# Side-chain swaps in a nanobody against PCu(A)C

The target was the copper chaperone PCu(A)C from Photobacterium damselae.

Target sequence: MKQLVAFFLMLLSSSTWSSQAEHIFVENAWMPIAPTNSTVRAVYLSIQNNSDHLAKLTKVHSPNSQAIELHTHQHQDGMMKMRKLDYITIPANGKITLKPHGDHLMLFDFHTTDNFPITLEFADGSHITTTVKQTK

Starting nanobody, numbered sequentially like the target: QLQLVESGGGLVQPGGSLRLSCEASGFTVSSVEMAWYRQAPGKQRELVAFILISGSTFYADSVKGRFTISRDNAKNTVYLQMNSLRPEDTAIYYCAKNDYGSAGNRKTYWGKGTPVTVSS

The predicted pose of the binder on its target:
């Protein structure tokens, strides 16, 4: 009786509530080469969401950057314009790719020449950290 | 008041080891992102390693496999174990607490630094 109660309680206590980041895979995070004096840099990556629920990427930060913004390119009046986003939605069981001429991360006051970490924060406050590879 | 006090720096020969300590007061090291940065003469301050609230760690490529960041929550202290030291590791090492605002903007609180010299 006591062993069955302890086993049942352990099974209940090992149950975890899913977070958005828990089902996220970040793939191929990279930073393109830029002029030597550039301190504003772009990062591209793919985000796979293996959950039945959408995820919202709301904030990105890094110890190597003063600030990171979510940006998109929009066609308006025949021109490509960059616009800051409040979030990026990753569909349930879906994938998005941040790529040149599309959605991207914009890093400000960036100085390192090495690979570096970024942390992605989702709408529920959950986090995932990945390494960005700098293109040679 | 918030305070970060580094210790354990010094002169060491190439191939040697040092353990840096960062004792924190005014906040709990396990509740924030803690990091080690370094600044060599004439260079910009660069990230060496960090440890997240979750305990996950990340390292600069130049130190990966040689340096280990850790924390002792009971002592409210963060460590940097530095093995296989090279002359290129010569720098002032800074303990840091990184806070991020709602827009992702970083506010860093710095220690005073502890100098490390790797020389024969």
């Amino acid at each position: 009786m006591k062993q069955l109660v302890a086993f049942f309680l352990m099974l209940l206590s090992s149950s975890t509530w899913s977070s958005q980041a828990e089902h996220i895979f970040v793939e191929n995070a990279w930073m393109p080469i830029a002029p030597t004096n550039s301190t504003v840099r772009a990062v591209y990556l793919s985000i796979q969401n293996n959950s039945d629920h959408l995820a919202k990427l709301t904030k990105v930060h890094s110890p190597n950057s003063q600030a990171i913004e979510l940006h998109t390119h929009q066609h308006q009046d025949g021109m490509m314009k960059m616009r800051k986003l409040d979030y990026i939605t990753i569909p349930a069981n879906g994938k998005i790719t941040l790529k040149p001429h599309g959605d991207h991360l914009m890093l400000f006051d960036f100085h390192t020449t090495d690979n570096f970490p970024i942390t992605l924060e989702f709408a529920d406050g959950s986090h995932i950290t990945t390494t960005v590879k700098q293109t040679k | 008041q918030l305070q970060l006090v580094e210790s354990g720096g010094g002169l060491v020969q190439p191939g040697g080891s040092l353990r840096l300590s960062c004792e924190a007061s005014g906040f709990t090291v396990s509740s924030v992102e803690m990091a080690w940065y370094r600044q060599a003469p004439g260079k910009q301050r660069e990230l060496v390693a960090f440890i997240l609230i979750s305990g996950s760690t990340f390292y600069a490529d130049s130190v990966k496999g040689r340096f280990t960041i850790s924390r002792d929550n009971a002592k409210n202290t963060v460590y940097l174990q530095m093995n296989s030291l090279r002359p290129e590791d010569t720098a002032i090492y800074y303990c840091a607490k990184n806070d991020y605002g709602s827009a992702g903007n970083r506010k860093t609180y710095w220690g005073k630094g502890t100098p490390v010299t790797v020389s024969s």

All structures and all shifts in binding were predicted by computation, and none was checked by experiment.

## 1. L52Q + Y100R

With L52Q + Y100R, computed binding went down from the start. In the nanobody, L52 in CDR2 had grazed target T129, while Y100 in CDR3 had rested against target H61 and S62. The candidate could not be placed reliably, so its contacts were unknown. Losing the aromatic ring was a plausible cause, though the swaps were not separated.

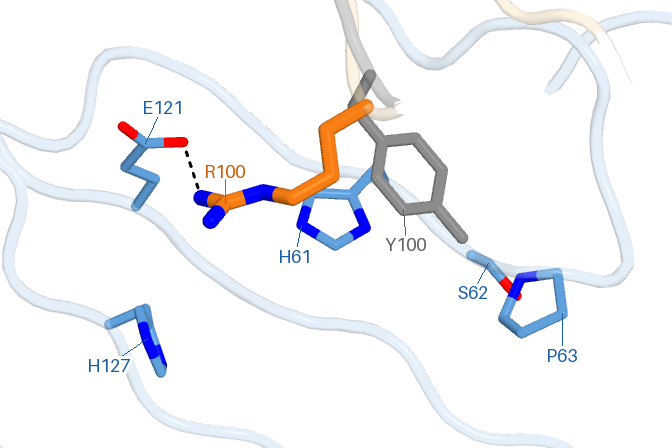
Y100R near target H61, S62 and P63, with the old side chain gray, the new one orange and target residues blue. These views use one predicted model apiece and draw its polar contacts as dashes; the text goes by what most predictions agree on, which may be fewer bonds.

## 2. L52T + N98L

L52T + N98L came out ahead in the prediction and became the running best. Threonine, like the leucine before it, only brushed target T129. In CDR3, L98 settled against target P63, which asparagine had hardly reached. A nonpolar side chain suits a proline ring and may have outweighed two lost contacts, binder L47 with target P117 and binder D61 with target N115, but neither swap could take sole credit.

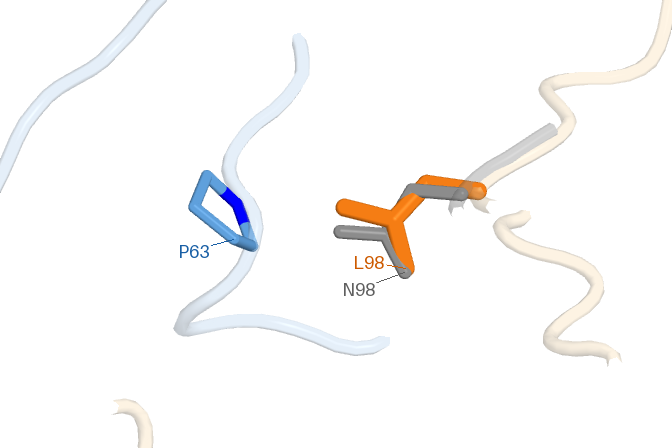
N98L beside target P63.

## 3. F58H

The predicted effect of F58H was negative. The CDR2 phenylalanine had lain against target P117 and T129, and histidine gave no dependable model of the complex. Its smaller, more polar ring probably suited this patch less well.

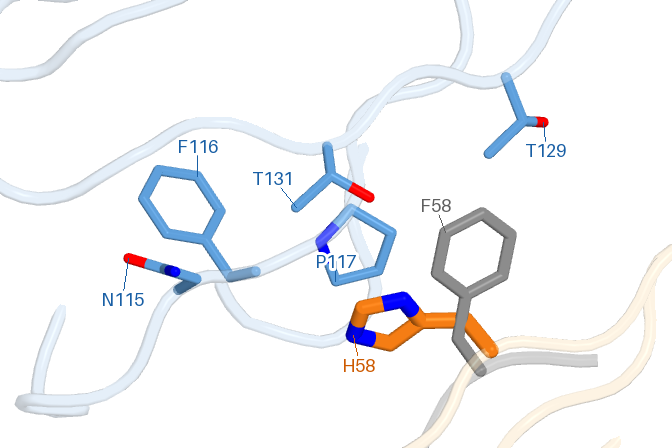
F58H with target F116, P117 and T129.

## 4. G104Y

G104Y sent computed binding far down. This CDR3 glycine had sat just within reach of target K59, Q66 and A67. The new arrangement was uncertain, but a bulky ring may have crowded the interface or disturbed a loop shape that glycine allowed.

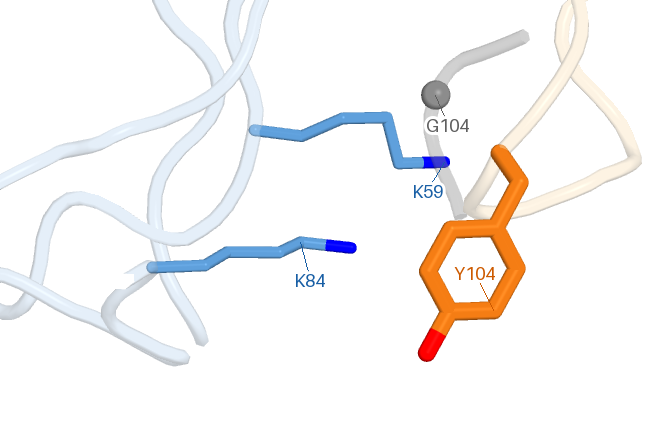
G104Y laid onto the earlier design's pose, with target K59 and K84.

## 5. A103G + N105R

Computed binding went up with A103G + N105R, and both CDR3 swaps were kept. G103 lightly touched target I68, where alanine had made no lasting contact. R105 leaned on target A67, whereas asparagine had only skimmed Q66 and A67. Either a more flexible backbone or a longer side chain could have helped.

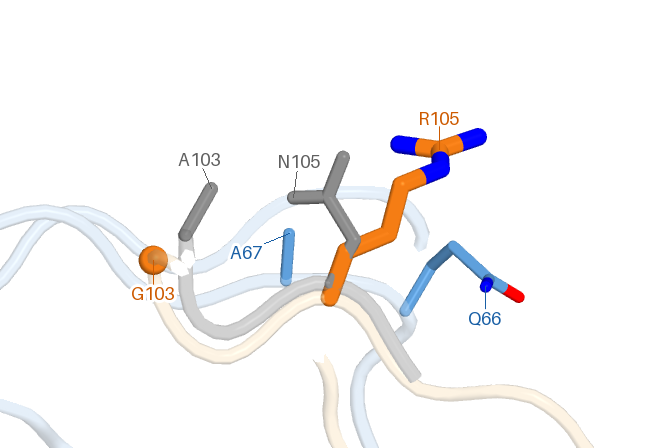
A103G + N105R near target Q66 and A67.

## 6. F58S + R106L

F58S + R106L fell behind the running best in the prediction. In CDR3, leucine preserved the main-chain hydrogen bonds to target Q66 and the contact with P63, but lost arginine's hydrogen bonds to the target backbone at P63 and S65. Binder S58 still met target P117, with much less nonpolar surface to offer. Either loss might have outweighed the new contacts between binder Y100 and target S62.

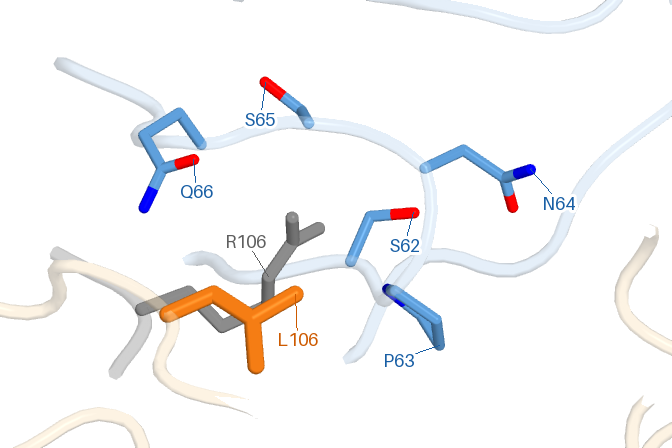
R106L along target residues S62 to Q66.

## 7. F50L

F50L had a positive predicted effect and was carried forward. Both side chains at this CDR2 position lay against target P63 and P117. Elsewhere, binder L47 regained target P117, binder Y100 met target S62, and binder D61 exchanged its contacts with target D114 for a hydrogen bond to N115. The smaller leucine perhaps let the surrounding residues seat better.

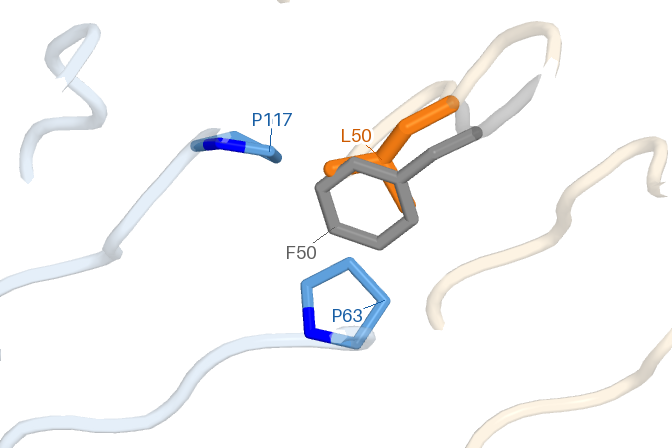
F50L with target P63 and P117.

## 8. S54T

S54T left computed binding about level and was not kept. Serine and threonine at this CDR2 position both just reached target H127, so the extra methyl group apparently had little to do.

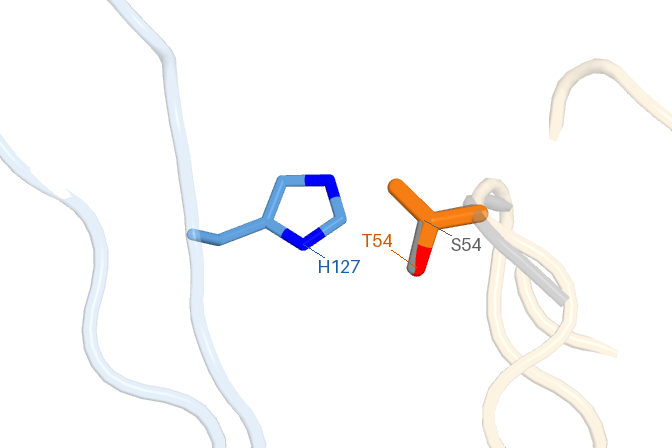
S54T near target H127.

## 9. Y100P

Y100P came out far behind in the prediction. Tyrosine had covered target H61 and S62 and hydrogen-bonded to the S62 backbone, whereas proline held no stable contact and may also have distorted CDR3. The bond from binder D61 to target N115 disappeared too. New interactions, including a salt bridge from binder R105 to target D109, did not compensate.

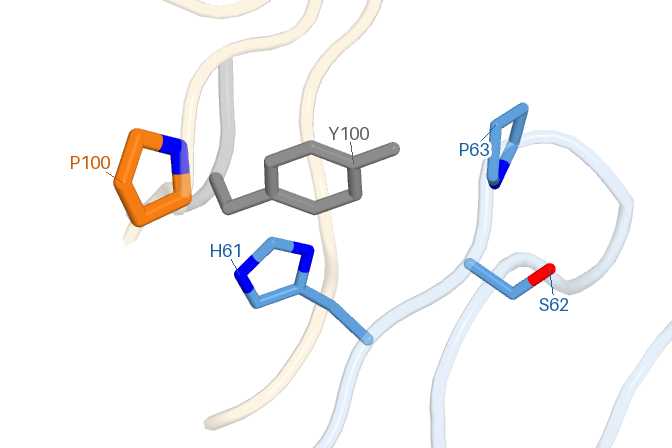
Y100P beside target H61, S62 and P63.

## 10. F58K + S102Q

The predicted effect of F58K + S102Q was strongly negative. Binder F58 had spanned target F116, P117 and T131, while S102 in CDR3 had grazed target K59. No trustworthy placement emerged. Putting a charge against a largely nonpolar patch was a likely cost, although glutamine could have contributed.

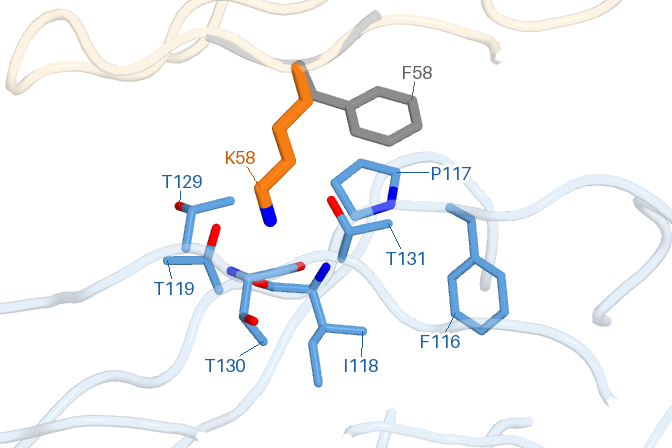
F58K laid onto the earlier design's pose, with target F116, P117 and T131.

## 11. F58I + S102Q

Computed binding went sharply down with F58I + S102Q. Isoleucine touched target P117 and T129 but missed F116 and T131, and glutamine found no steady partner. Branched isoleucine may have been a poor substitute for a flat ring. Because this candidate shared S102Q with the previous one, neither large drop could be assigned to position 58 alone.

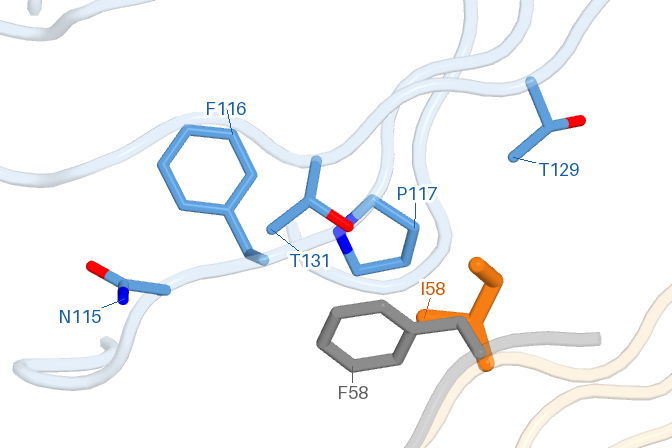
F58I with target F116, P117, T129 and T131.

## 12. R105E

R105E was roughly neutral in the prediction, so arginine stayed. It had rested on target Q66, while glutamate only brushed Q66 and A67. Contacts appeared between binder L47 and target N64, and between binder G101 and target K59. Tolerance of a charge reversal suggested that positive charge was not essential here.

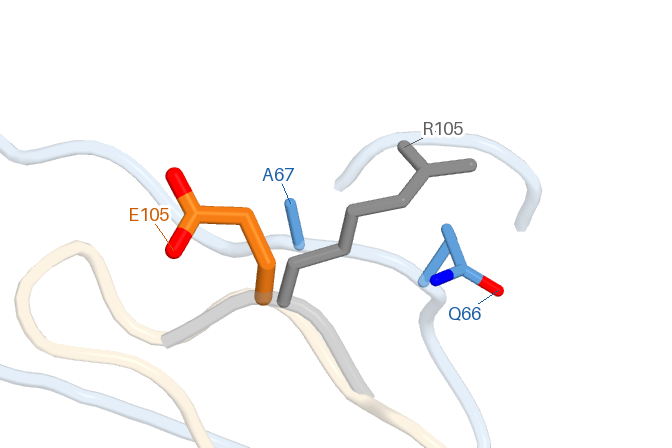
R105E near target Q66 and A67.

## 13. I53L

I53L about tied with the running best in the prediction and was set aside. Leucine at this CDR2 position pressed against target H127, which isoleucine had scarcely touched, but the closer contact brought no evident benefit.

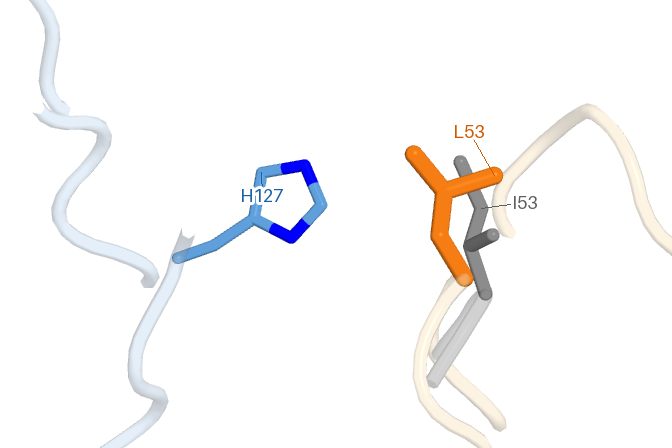
I53L beside target H127.

## 14. G104L

With G104L, computed binding went down. Glycine's faint contacts with target H61, Q66 and A67 gave way to leucine lying against target K59, which also gained a hydrogen bond from the backbone of binder G101. These gains did not explain the result. Together with G104Y, it suggested that the loop needed glycine's small size or flexibility.

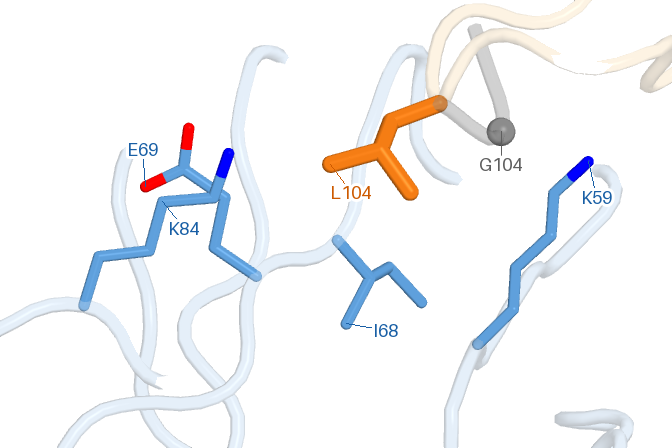
G104L with target K59, I68, E69 and K84.

## 15. E33Y

E33Y came out ahead in the prediction and joined the running best. The CDR1 glutamate had touched and hydrogen-bonded to target H61. Tyrosine gave up that bond but covered both H61 and T119, and the backbone of binder G101 bonded to target K59. A broad ring plausibly fitted these strand residues better, while avoiding the cost of partly burying a charge.

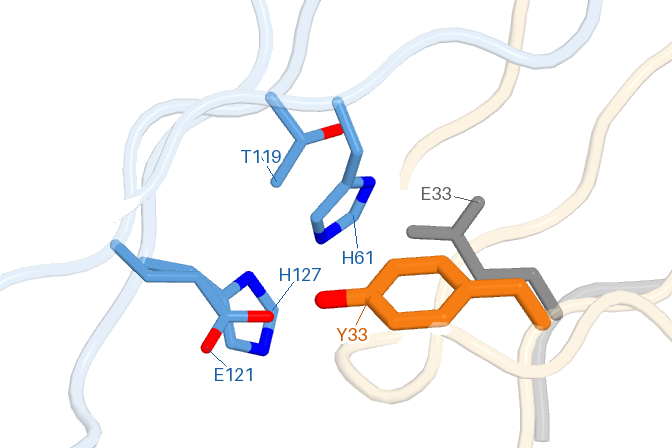
E33Y with target H61, T119, E121 and H127.

## 16. T52H

T52H had a large negative predicted effect. Threonine had only skimmed target T129, whereas histidine lay against target H127 and hydrogen-bonded to it. However, binder L50 lost target P117, and binder D61 replaced binder E46 as the like charge near target D114. The ring may have shifted the nanobody unfavorably, though the mixed contact changes left the size of the drop unexplained.

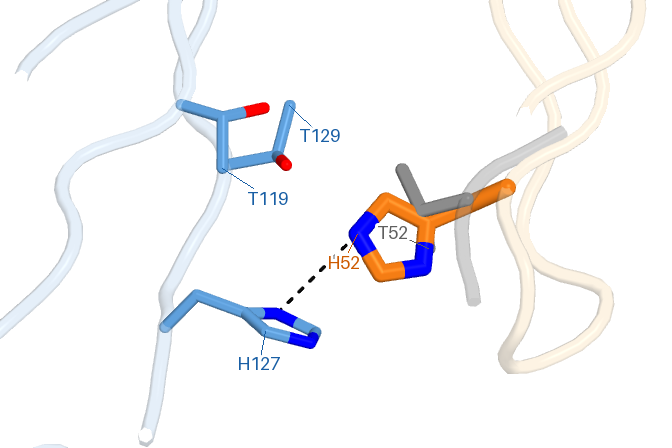
T52H near target T119, H127 and T129.

## 17. I53E + R106Y

I53E + R106Y landed far behind in the prediction. Binder I53 had made slight contact with target H127, while binder R106 had hydrogen-bonded to the target backbone at P63, S65 and Q66. The complex could not be modelled with confidence. Losing arginine was a reasonable suspect, as in candidate 6, but the added negative charge could also have mattered.

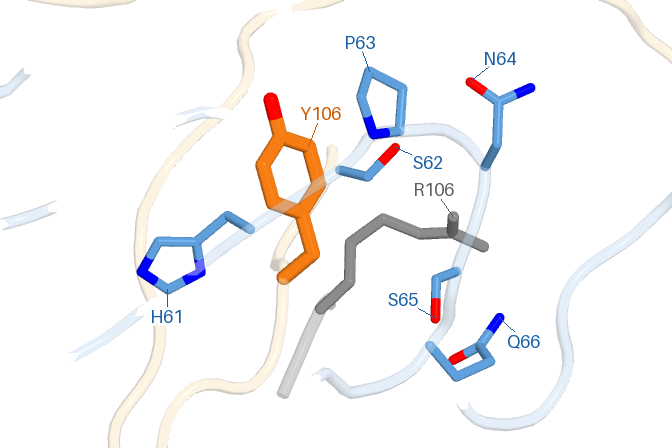
R106Y along target residues H61 to Q66.

## The overall best and what the predictions favored

Candidate 15 was the overall best: QLQLVESGGGLVQPGGSLRLSCEASGFTVSSVYMAWYRQAPGKQRELVALITISGSTFYADSVKGRFTISRDNAKNTVYLQMNSLRPEDTAIYYCAKLDYGSGGRRKTYWGKGTPVTVSS

It carried E33Y + F50L + L52T + N98L + A103G + N105R, came out far ahead of the start in the prediction, and had a confidently modelled interface.

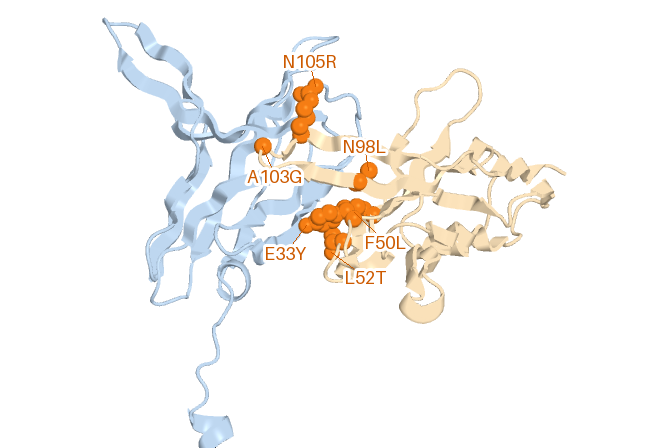
The whole final complex, with the target pale blue, the binder pale orange and side chains that differ from the start as orange spheres.

The predictions favored nonpolar cover for two target prolines. Binder L47, L50 and L98 gathered around P63, while binder L47, L50 and F58 met P117. Aromatic rings were favored at binder positions 33 and 100, against target H61, and at 58, where phenylalanine also reached target F116.

Hydrogen bonds completed the site. Binder Y37 and R106 engaged the target backbone at P63, and R106 also reached S65 and Q66. Binder D61 bonded to target N115, and the backbone of binder G101 to target K59. Binder positions 53, 54 and 105 tolerated the single swaps tried.

The predictions disfavored bulk in place of binder G104, histidine at 52, and every candidate that replaced F58, Y100 or R106, although R106 was changed only in paired swaps. They favored keeping those two rings and the arginine, with leucines around the prolines and glycine at 104.